The starting design is a helical minibinder of 73 residues, set against a WG repeat-containing protein from Bacteroidota. Its opening loop and first helix lie across the target's strands and neighbouring loops, while its second helix meets further loops.

Target sequence, possibly one domain of the protein: MPPWTINPGMVKRLAWLSMMLMTAAAMPADKQRIISYRGRDYLTTWQVPENFIGRYQGRKGGYLLLRADGTGEYKYDVFGLAPADCPRQPITLIWGFLLDEQGKLVRRQRDYGYSYPLLLQSTGRTSFQGCRQPVMMDYLLDKGEYLHIASSDDWQKAKIQQEE

Starting binder: LKGVNLLDLTEDDEIKLMFLDEMDMAKANGASKKNFEKILEYFYEKAKKKYKKDHAKKLYKELKEIMEEVIKQ

Predicted starting complex, target first:
Amino acid sequence: MPPWTINPGMVKRLAWLSMMLMTAAAMPADKQRIISYRGRDYLTTWQVPENFIGRYQGRKGGYLLLRADGTGEYKYDVFGLAPADCPRQPITLIWGFLLDEQGKLVRRQRDYGYSYPLLLQSTGRTSFQGCRQPVMMDYLLDKGEYLHIASSDDWQKAKIQQEE
Amino acid sequence: LKGVNLLDLTEDDEIKLMFLDEMDMAKANGASKKNFEKILEYFYEKAKKKYKKDHAKKLYKELKEIMEEVIKQ
Repeated sequence: MPPWTINPGMVKRLAWLSMMLMTAAAMPADKQRIISYRGRDYLTTWQVPENFIGRYQGRKGGYLLLRADGTGEYKYDVFGLAPADCPRQPITLIWGFLLDEQGKLVRRQRDYGYSYPLLLQSTGRTSFQGCRQPVMMDYLLDKGEYLHIASSDDWQKAKIQQEE
Repeated sequence: LKGVNLLDLTEDDEIKLMFLDEMDMAKANGASKKNFEKILEYFYEKAKKKYKKDHAKKLYKELKEIMEEVIKQ
């Protein structure tokens, strides 16, 4: 074995430079969060393609707003079962698209295109008894053009993108 | 639907979970039996537009079972 100790010193310097480069590259904050749904915790992200961000409009005045900062609003699109005492005010929320165990965005191929599971968690007033929109599972159809919301028809992305 | 993991979800199970969420919300808001049945018929109408007749009928039967279990609680 050649006893060139110069190589260990050079390796240490290269490792130091690599460590500095890695720490600088890792400075951006992680846009991941845990959202609980029906007794299970799920890793989610709000780091998504820009075309996922925006307002999705229901046919009866409801909407879902996904903001770039991982917050949003949900206004319930009523089935005609409106809880008589529920105010129809928007619910503030955080959102996240489901990640798999490797931290990759879950994408499922469907007959109608791709779907991306979306979880929502209310962050507004805790006094939404009986009107609470807890964590719910929703899907975006291919390319983020519209949502499939269980309580309504497919919601279309608004013609004008959100300024946020 | 007990123990369902969203990472291993079939399309039918996705629909069943969405339906269960609607049923749970309706129950929490004091829904009548007519209200539950109206939600079930809405999901059936969507299923008929999306799937072949036999598949939609099978799904309807499974959704009805979920509804009956929620009402029984």

All structures and changes in binding come from a computer model judging predicted interfaces, not from measurements. Each variant is built on and compared with the current lead, initially the starting design. Replacements are always in the binder.

## Positions 11 and 46

What happens with Glu11 to Arg and Lys46 to Phe? Glu11 rests against target Arg110, and Lys46 grazes target Ser152 and Asp153.

The pair is predicted to be strongly deleterious, and the model cannot place the binder reliably. Arg11 may repel target Arg110, although Phe46 could also contribute.

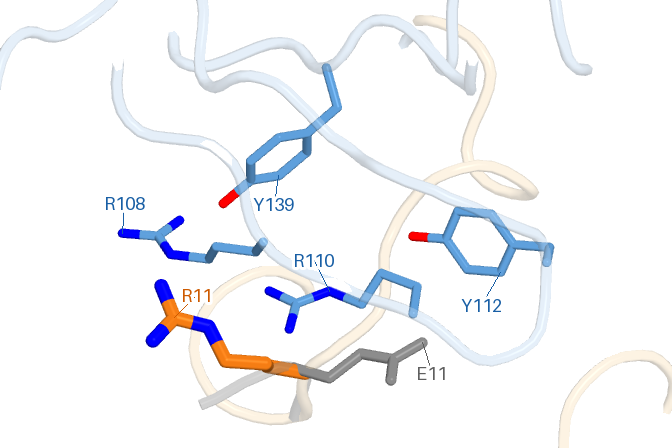
Glu11 to Arg overlaid near target Arg108 and Arg110, with the old side chain gray, the new orange and target residues blue. Throughout, dashed lines are the polar contacts of just the one model drawn; the discussion ignores those that don't recur across predictions.

## Positions 22, 25 and 35

How do Glu22 to Gln, Met25 to Phe and Asn35 to Gln fare? Glu22 brushes target Tyr76, Phe79 and Ser151; Met25 meets target Tyr76 and Gln133; Asn35 touches target Leu81.

The modelled interface deteriorates. Phe25 turns to target Gln129, and neither glutamine holds a contact. A rigid ring may fit poorly where flexible methionine lay.

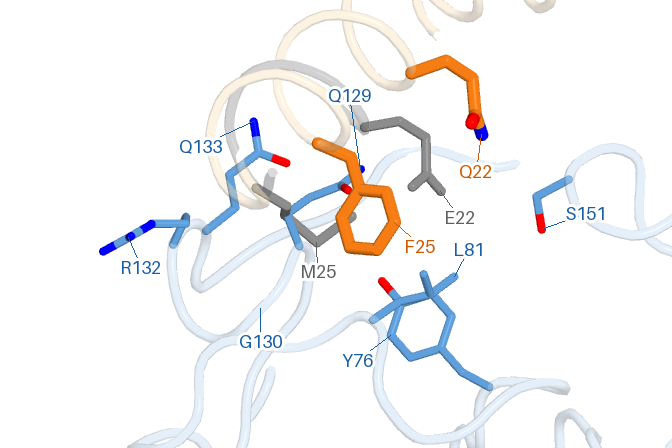
Met25 to Phe and Glu22 to Gln, with target Tyr76, Gln129 and Gln133.

## Positions 24 and 28

What follows from Asp24 to Asn and Ala28 to Glu? Asp24 forms a salt bridge with target Arg38, and Ala28 skims target Gly130.

Predicted affinity is much lower. The bridge disappears, the binder shifts, and its Leu6 and Leu17 leave target Met137. Neutralising position 24 plausibly loosens the helix's hold.

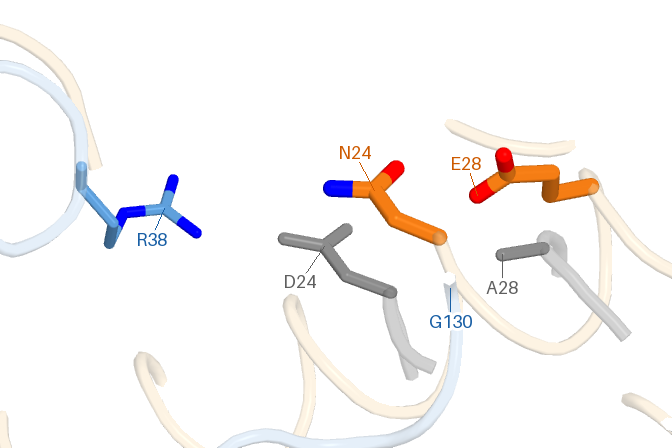
Ala28 to Glu and Asp24 to Asn, with target Gly130 and Arg38.

## Positions 6, 24 and 42

What about Leu6 to Phe, Asp24 to Ser and Tyr42 to Phe? Leu6 nestles among target Tyr37, Tyr42, Leu119 and Met137. Asp24 pairs with target Arg38, and binder Tyr42 hydrogen-bonds to target Ser152 and Asp153.

The modelled interface deteriorates sharply, leaving no dependable pose. Phenylalanine may crowd the Leu6 pocket, while the other replacements remove a charge and a hydroxyl.

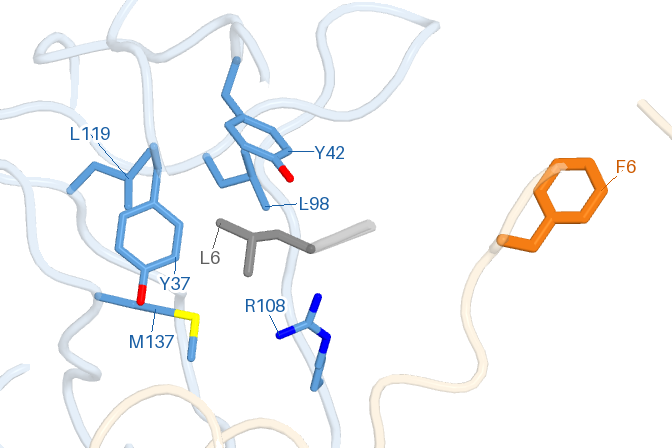
Leu6 to Phe overlaid among target Tyr37, Tyr42, Leu119 and Met137.

## Positions 11 and 14

What do Glu11 to Arg and Glu14 to Val do? Glu11 touches target Arg110, while Glu14 forms salt bridges with target Arg108 and Arg110.

Predicted affinity is far lower, and the binder's placement becomes uncertain. This positive patch probably needs the acidic partners it has lost.

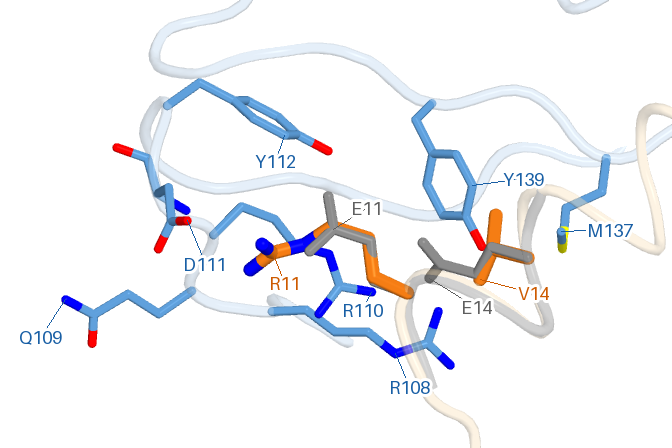
Glu14 to Val and Glu11 to Arg overlaid near target Arg108, Arg110 and Tyr139.

## Positions 17, 22 and 25

How does the binder take Leu17 to Met, Glu22 to Val and Met25 to Gln? Leu17 lies against target Met137, Glu22 grazes target Tyr76, and Met25 contacts that tyrosine and target Gln133.

The combination is predicted to be neutral. Met17 keeps target Met137 and adds Tyr37, while Gln25 hydrogen-bonds to target Tyr76. These gains may offset losses elsewhere, including binder Leu7's contact with target Leu98. The lead stays unchanged.

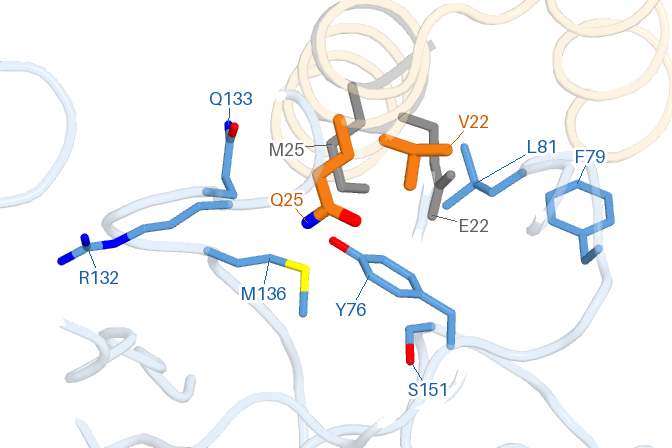
Met25 to Gln and Glu22 to Val, with target Tyr76, Leu81 and Gln133.

## Positions 6 and 42

What comes of Leu6 to Gln with Tyr42 to Asn? Leu6 occupies the pocket around target Leu119, and binder Tyr42 leans on target Phe79.

This variant is predicted to be highly deleterious, with no trustworthy binding position. A polar amide likely suits the greasy pocket poorly, though Asn42's share is unknown.

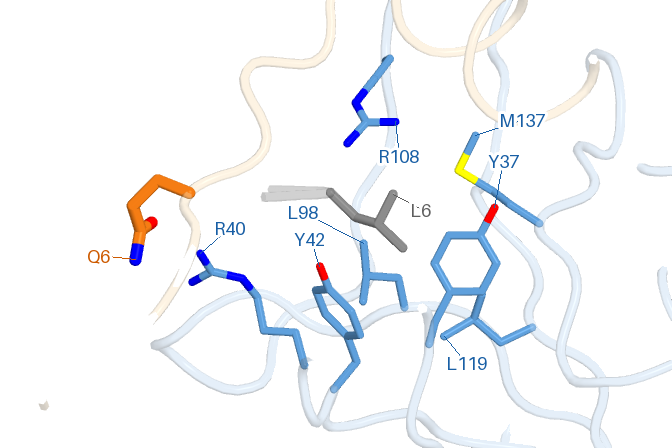
Leu6 to Gln overlaid among target Tyr37, Tyr42, Leu119 and Met137.

## Positions 7, 25 and 46

What is the effect of Leu7 to Pro, Met25 to Lys and Lys46 to Leu? Leu7 meets target Leu98 and Asp100, Met25 meets target Tyr76, and Lys46 skims target Asp153.

The modelled interface deteriorates badly, and the pose is unresolved. Proline may distort the loop beside binder Leu6, and Lys25 brings charge to an uncharged contact.

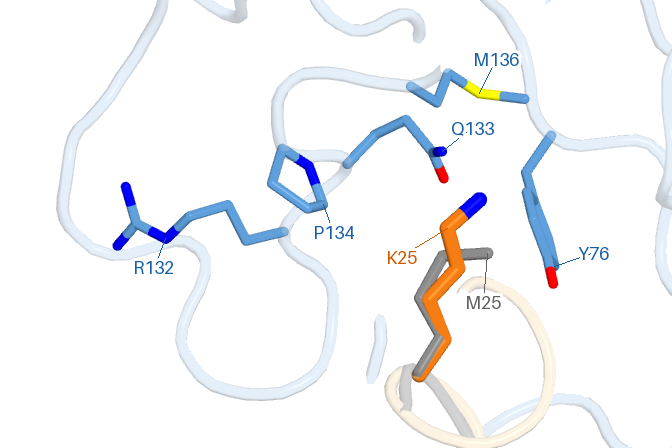
Met25 to Lys overlaid near target Tyr76, Arg132 and Gln133.

## Positions 22, 34 and 57

How do Glu22 to Gln, Lys34 to Glu and Lys57 to Asp work out? Glu22 lightly touches target Tyr76, Phe79 and Ser151; neither lysine has a lasting target contact.

Predicted affinity is higher, and this variant becomes the current lead, with all three carried forward. Gln22 only brushes target Tyr76, Leu81 and Met136, while binder Val4 gains a backbone hydrogen bond to target Arg40. The contacts explain little, though a more negative binder may suit this arginine-rich surface.

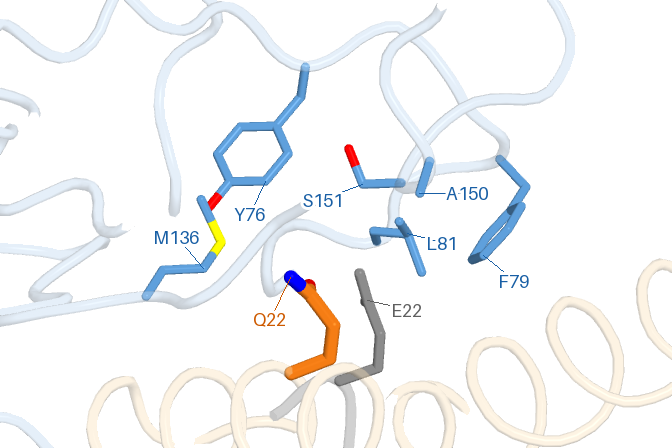
Glu22 to Gln, with target Tyr76, Phe79, Leu81 and Met136.

## Positions 7 and 42

What happens with Leu7 to Asp and Tyr42 to Ser? In the current lead, Leu7 grazes target residues including Leu98, Asp100 and Glu101, and binder Tyr42 rests on target Leu81.

Predicted affinity is much lower, with no credible pose. Asp7 may be repelled by the nearby acids, while Ser42 gives up aromatic surface.

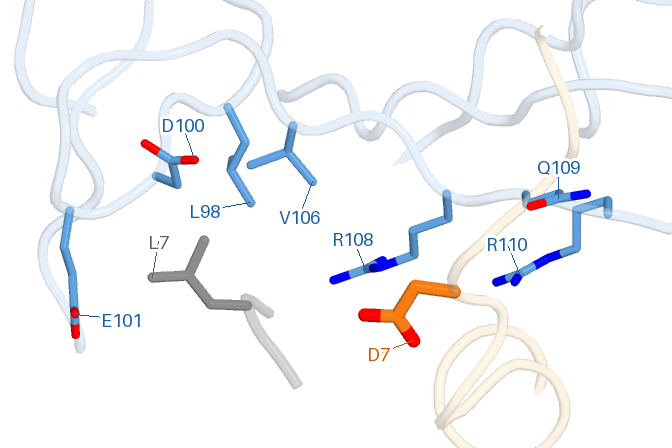
Leu7 to Asp overlaid near target Leu98, Asp100 and Glu101.

## Positions 5, 7 and 29

What about Asn5 to Tyr, Leu7 to Asp and Asn29 to Tyr? Asn5 brushes target Arg40, Leu7 skims target Leu98, and Asn29 hydrogen-bonds to the backbone of target Gly130 and Cys131.

The set is predicted to be strongly deleterious. Tyr29 touches target Pro83 and Cys131 but loses the hydrogen bonds. The binder shifts, and its Leu6 leaves target Tyr37 and Leu119, suggesting a loosened anchor.

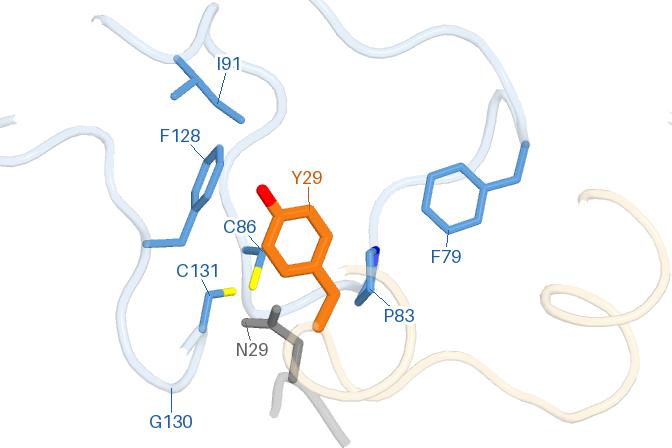
Asn29 to Tyr, with target Pro83, Gly130 and Cys131.

## Positions 3, 17 and 39

What follows from Gly3 to Asp, Leu17 to Arg and Ile39 to Leu? Gly3's backbone hydrogen-bonds to target Arg40, Leu17 contacts target Met137, and Ile39 contacts target Leu81.

The modelled interface deteriorates greatly. Asp3 keeps the backbone bond, but Arg17 comes close to target Arg38, probably causing repulsion. Leu39 and binder Tyr42 both lose target Leu81.

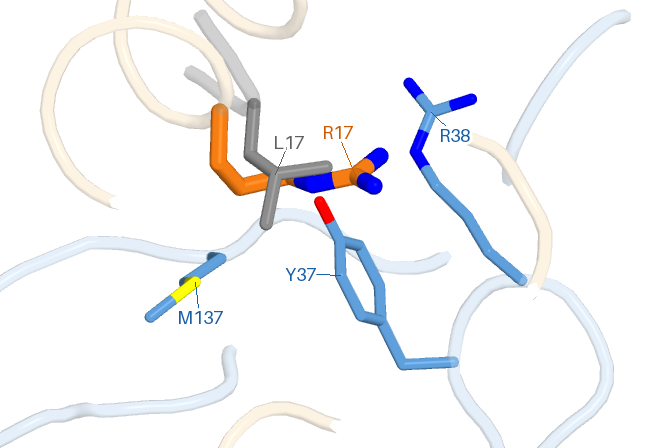
Leu17 to Arg, with target Tyr37, Arg38 and Met137.

## Positions 9, 17 and 42

How do Leu9 to Asp, Leu17 to Lys and Tyr42 to Gln fare? Leu9 grazes target Arg108, Met137 and Tyr139; Leu17 meets target Met137; binder Tyr42 meets target Leu81.

Predicted affinity is far lower, and the model finds no convincing arrangement. Charges beside hydrophobic target Met137 are a likely cause.

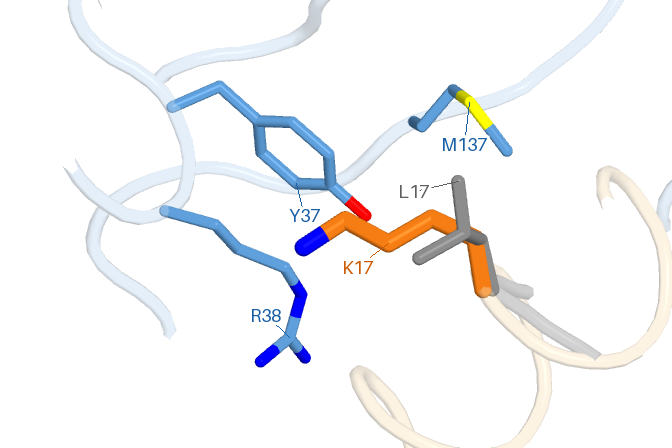
Leu17 to Lys overlaid near target Tyr37, Arg38 and Met137.

## Positions 6, 11 and 29

What do Leu6 to Met, Glu11 to Asn and Asn29 to Ser do? Leu6 fills its pocket, Glu11 touches target Arg110, and Asn29 bonds to the target's Gly130 and Cys131 backbone.

The modelled interface deteriorates severely, and the binder sits differently. Met6 merely grazes target Arg108, Asn11 drifts toward target Asp100, and Ser29 loses contact. Altering these separate footholds together may unseat it.

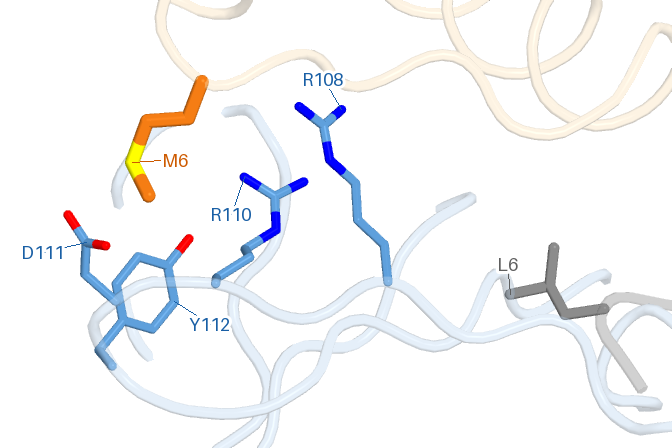
Leu6 to Met near target Arg108 and Arg110, with the old binder overlaid on the new pose.

## Positions 20, 21 and 42

What comes of Leu20 to Ile, Asp21 to Lys and Tyr42 to Leu? Leu20 flanks target Arg38. Asp21 forms a salt bridge with that arginine and hydrogen-bonds to target Tyr37 and the Met137 backbone. Binder Tyr42 touches target Leu81.

These replacements are predicted to be highly deleterious, leaving the pose in doubt. Charge reversal at 21 is the likeliest cause, since lysine cannot replace the carboxylate's bonds.

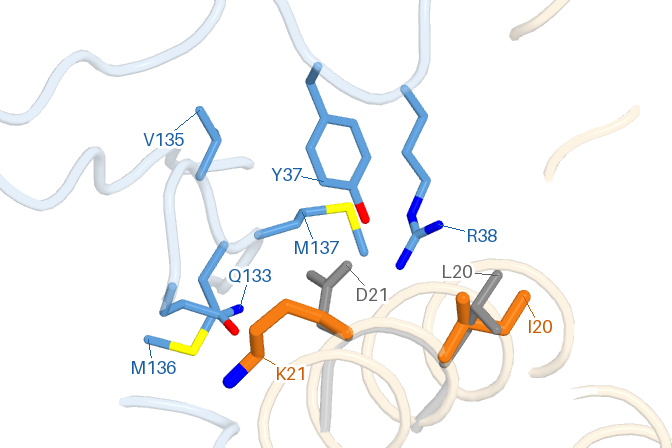
Asp21 to Lys and Leu20 to Ile overlaid near target Tyr37, Arg38 and Met137.

## Positions 9 and 15

How does the binder take Leu9 to Ala and Ile15 to Phe? Leu9 skims target Arg108, Met137 and Tyr139, while Ile15 has no consistent target contact.

The modelled interface improves, and both replacements join the current lead. Ala9 only brushes target Arg108, and Phe15 makes no lasting contact. Binder Leu7 gains a backbone hydrogen bond to target Arg108, and binder Met18 reaches target Ser151, though Val4's bond to target Arg40 goes. The smaller alanine may let the loop resettle, but neither replacement is tested alone.

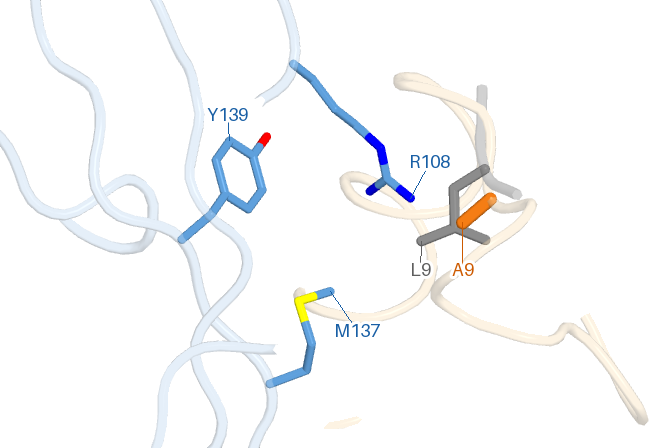
Leu9 to Ala, with target Arg108, Met137 and Tyr139.

## Positions 4, 20 and 24

What is the effect of Val4 to Asp, Leu20 to Trp and Asp24 to Tyr? Val4 grazes target Arg40 and Tyr42, while Leu20 and Asp24 both engage target Arg38.

Predicted affinity is much lower, without a reliable pose. The bulky rings may crowd that arginine while removing a salt bridge.

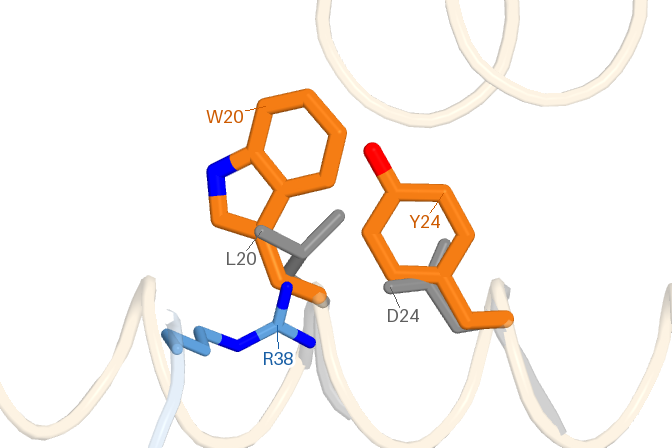
Asp24 to Tyr and Leu20 to Trp overlaid near target Arg38.

## Positions 11, 17 and 39

What about Glu11 to Arg, Leu17 to Ala and Ile39 to Val? Glu11 now forms a salt bridge with target Arg110, Leu17 touches target Met137, and Ile39 touches target Leu81.

The modelled interface deteriorates steeply, and the binder's position is unclear. Reversed charge and shortened hydrophobic side chains could each contribute.

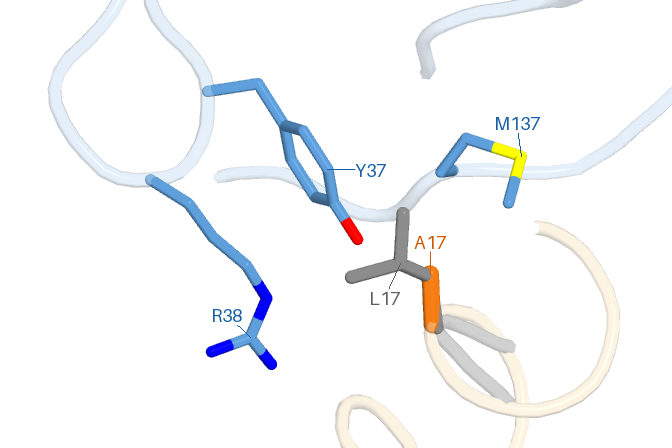
Leu17 to Ala overlaid near target Tyr37, Arg38 and Met137.

## Positions 15 and 42

What happens with Phe15 to Arg and Tyr42 to Leu? Phe15 holds no target contact, while binder Tyr42 meets target Phe79 and hydrogen-bonds to the target's Asp153 backbone.

The pair is predicted to be neutral, so the lead stands. Neither new residue holds a contact, and binder Lys49 loses its salt bridge to target Asp153. This edge appears dispensable, suggesting that earlier losses involving position 42 owe more to the accompanying replacements.

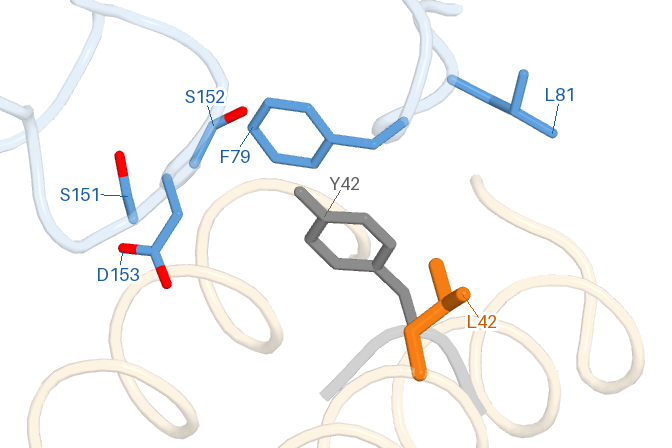
Tyr42 to Leu, with target Phe79, Leu81 and Asp153.

## The resulting design

The best design carries Leu9 to Ala, Ile15 to Phe, Glu22 to Gln, Lys34 to Glu and Lys57 to Asp. Its interface is confidently modelled, and its predicted affinity is far higher than the starting design's.

Final binder: LKGVNLLDATEDDEFKLMFLDQMDMAKANGASKENFEKILEYFYEKAKKKYKKDHADKLYKELKEIMEEVIKQ

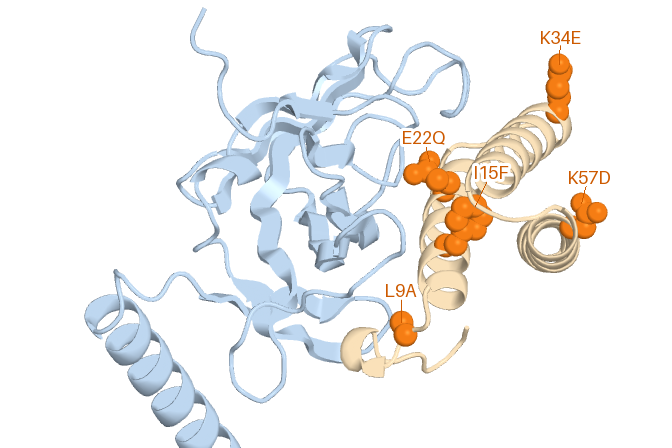
The final complex, with the target pale blue, the binder pale orange and side chains differing from the start as orange spheres.

## What the target wants

Because replacements come in groups, individual roles remain inferences. The predictions favor leucine at binder position 6, in the pocket of target Tyr37, Tyr42, Leu119 and Met137, with the loop's backbone bonded to target Arg40, Tyr42 and Arg108. They favor acids at binder positions 11 and 14, facing target Arg108 and Arg110, and at 21 and 24, facing target Arg38.

Between these, binder position 17 suits leucine or methionine against target Met137. Further along, position 25 accepts methionine or glutamine, and Asn29 supplies hydrogen bonds to the target's backbone. Binder positions 15 and 42 appear more forgiving, and the predicted gains come from replacing residues with little or no target contact.

The predictions argue against positive charge facing the target's arginines, aspartate or proline at binder position 7, bulky rings around target Arg38, and disturbing binder Leu6.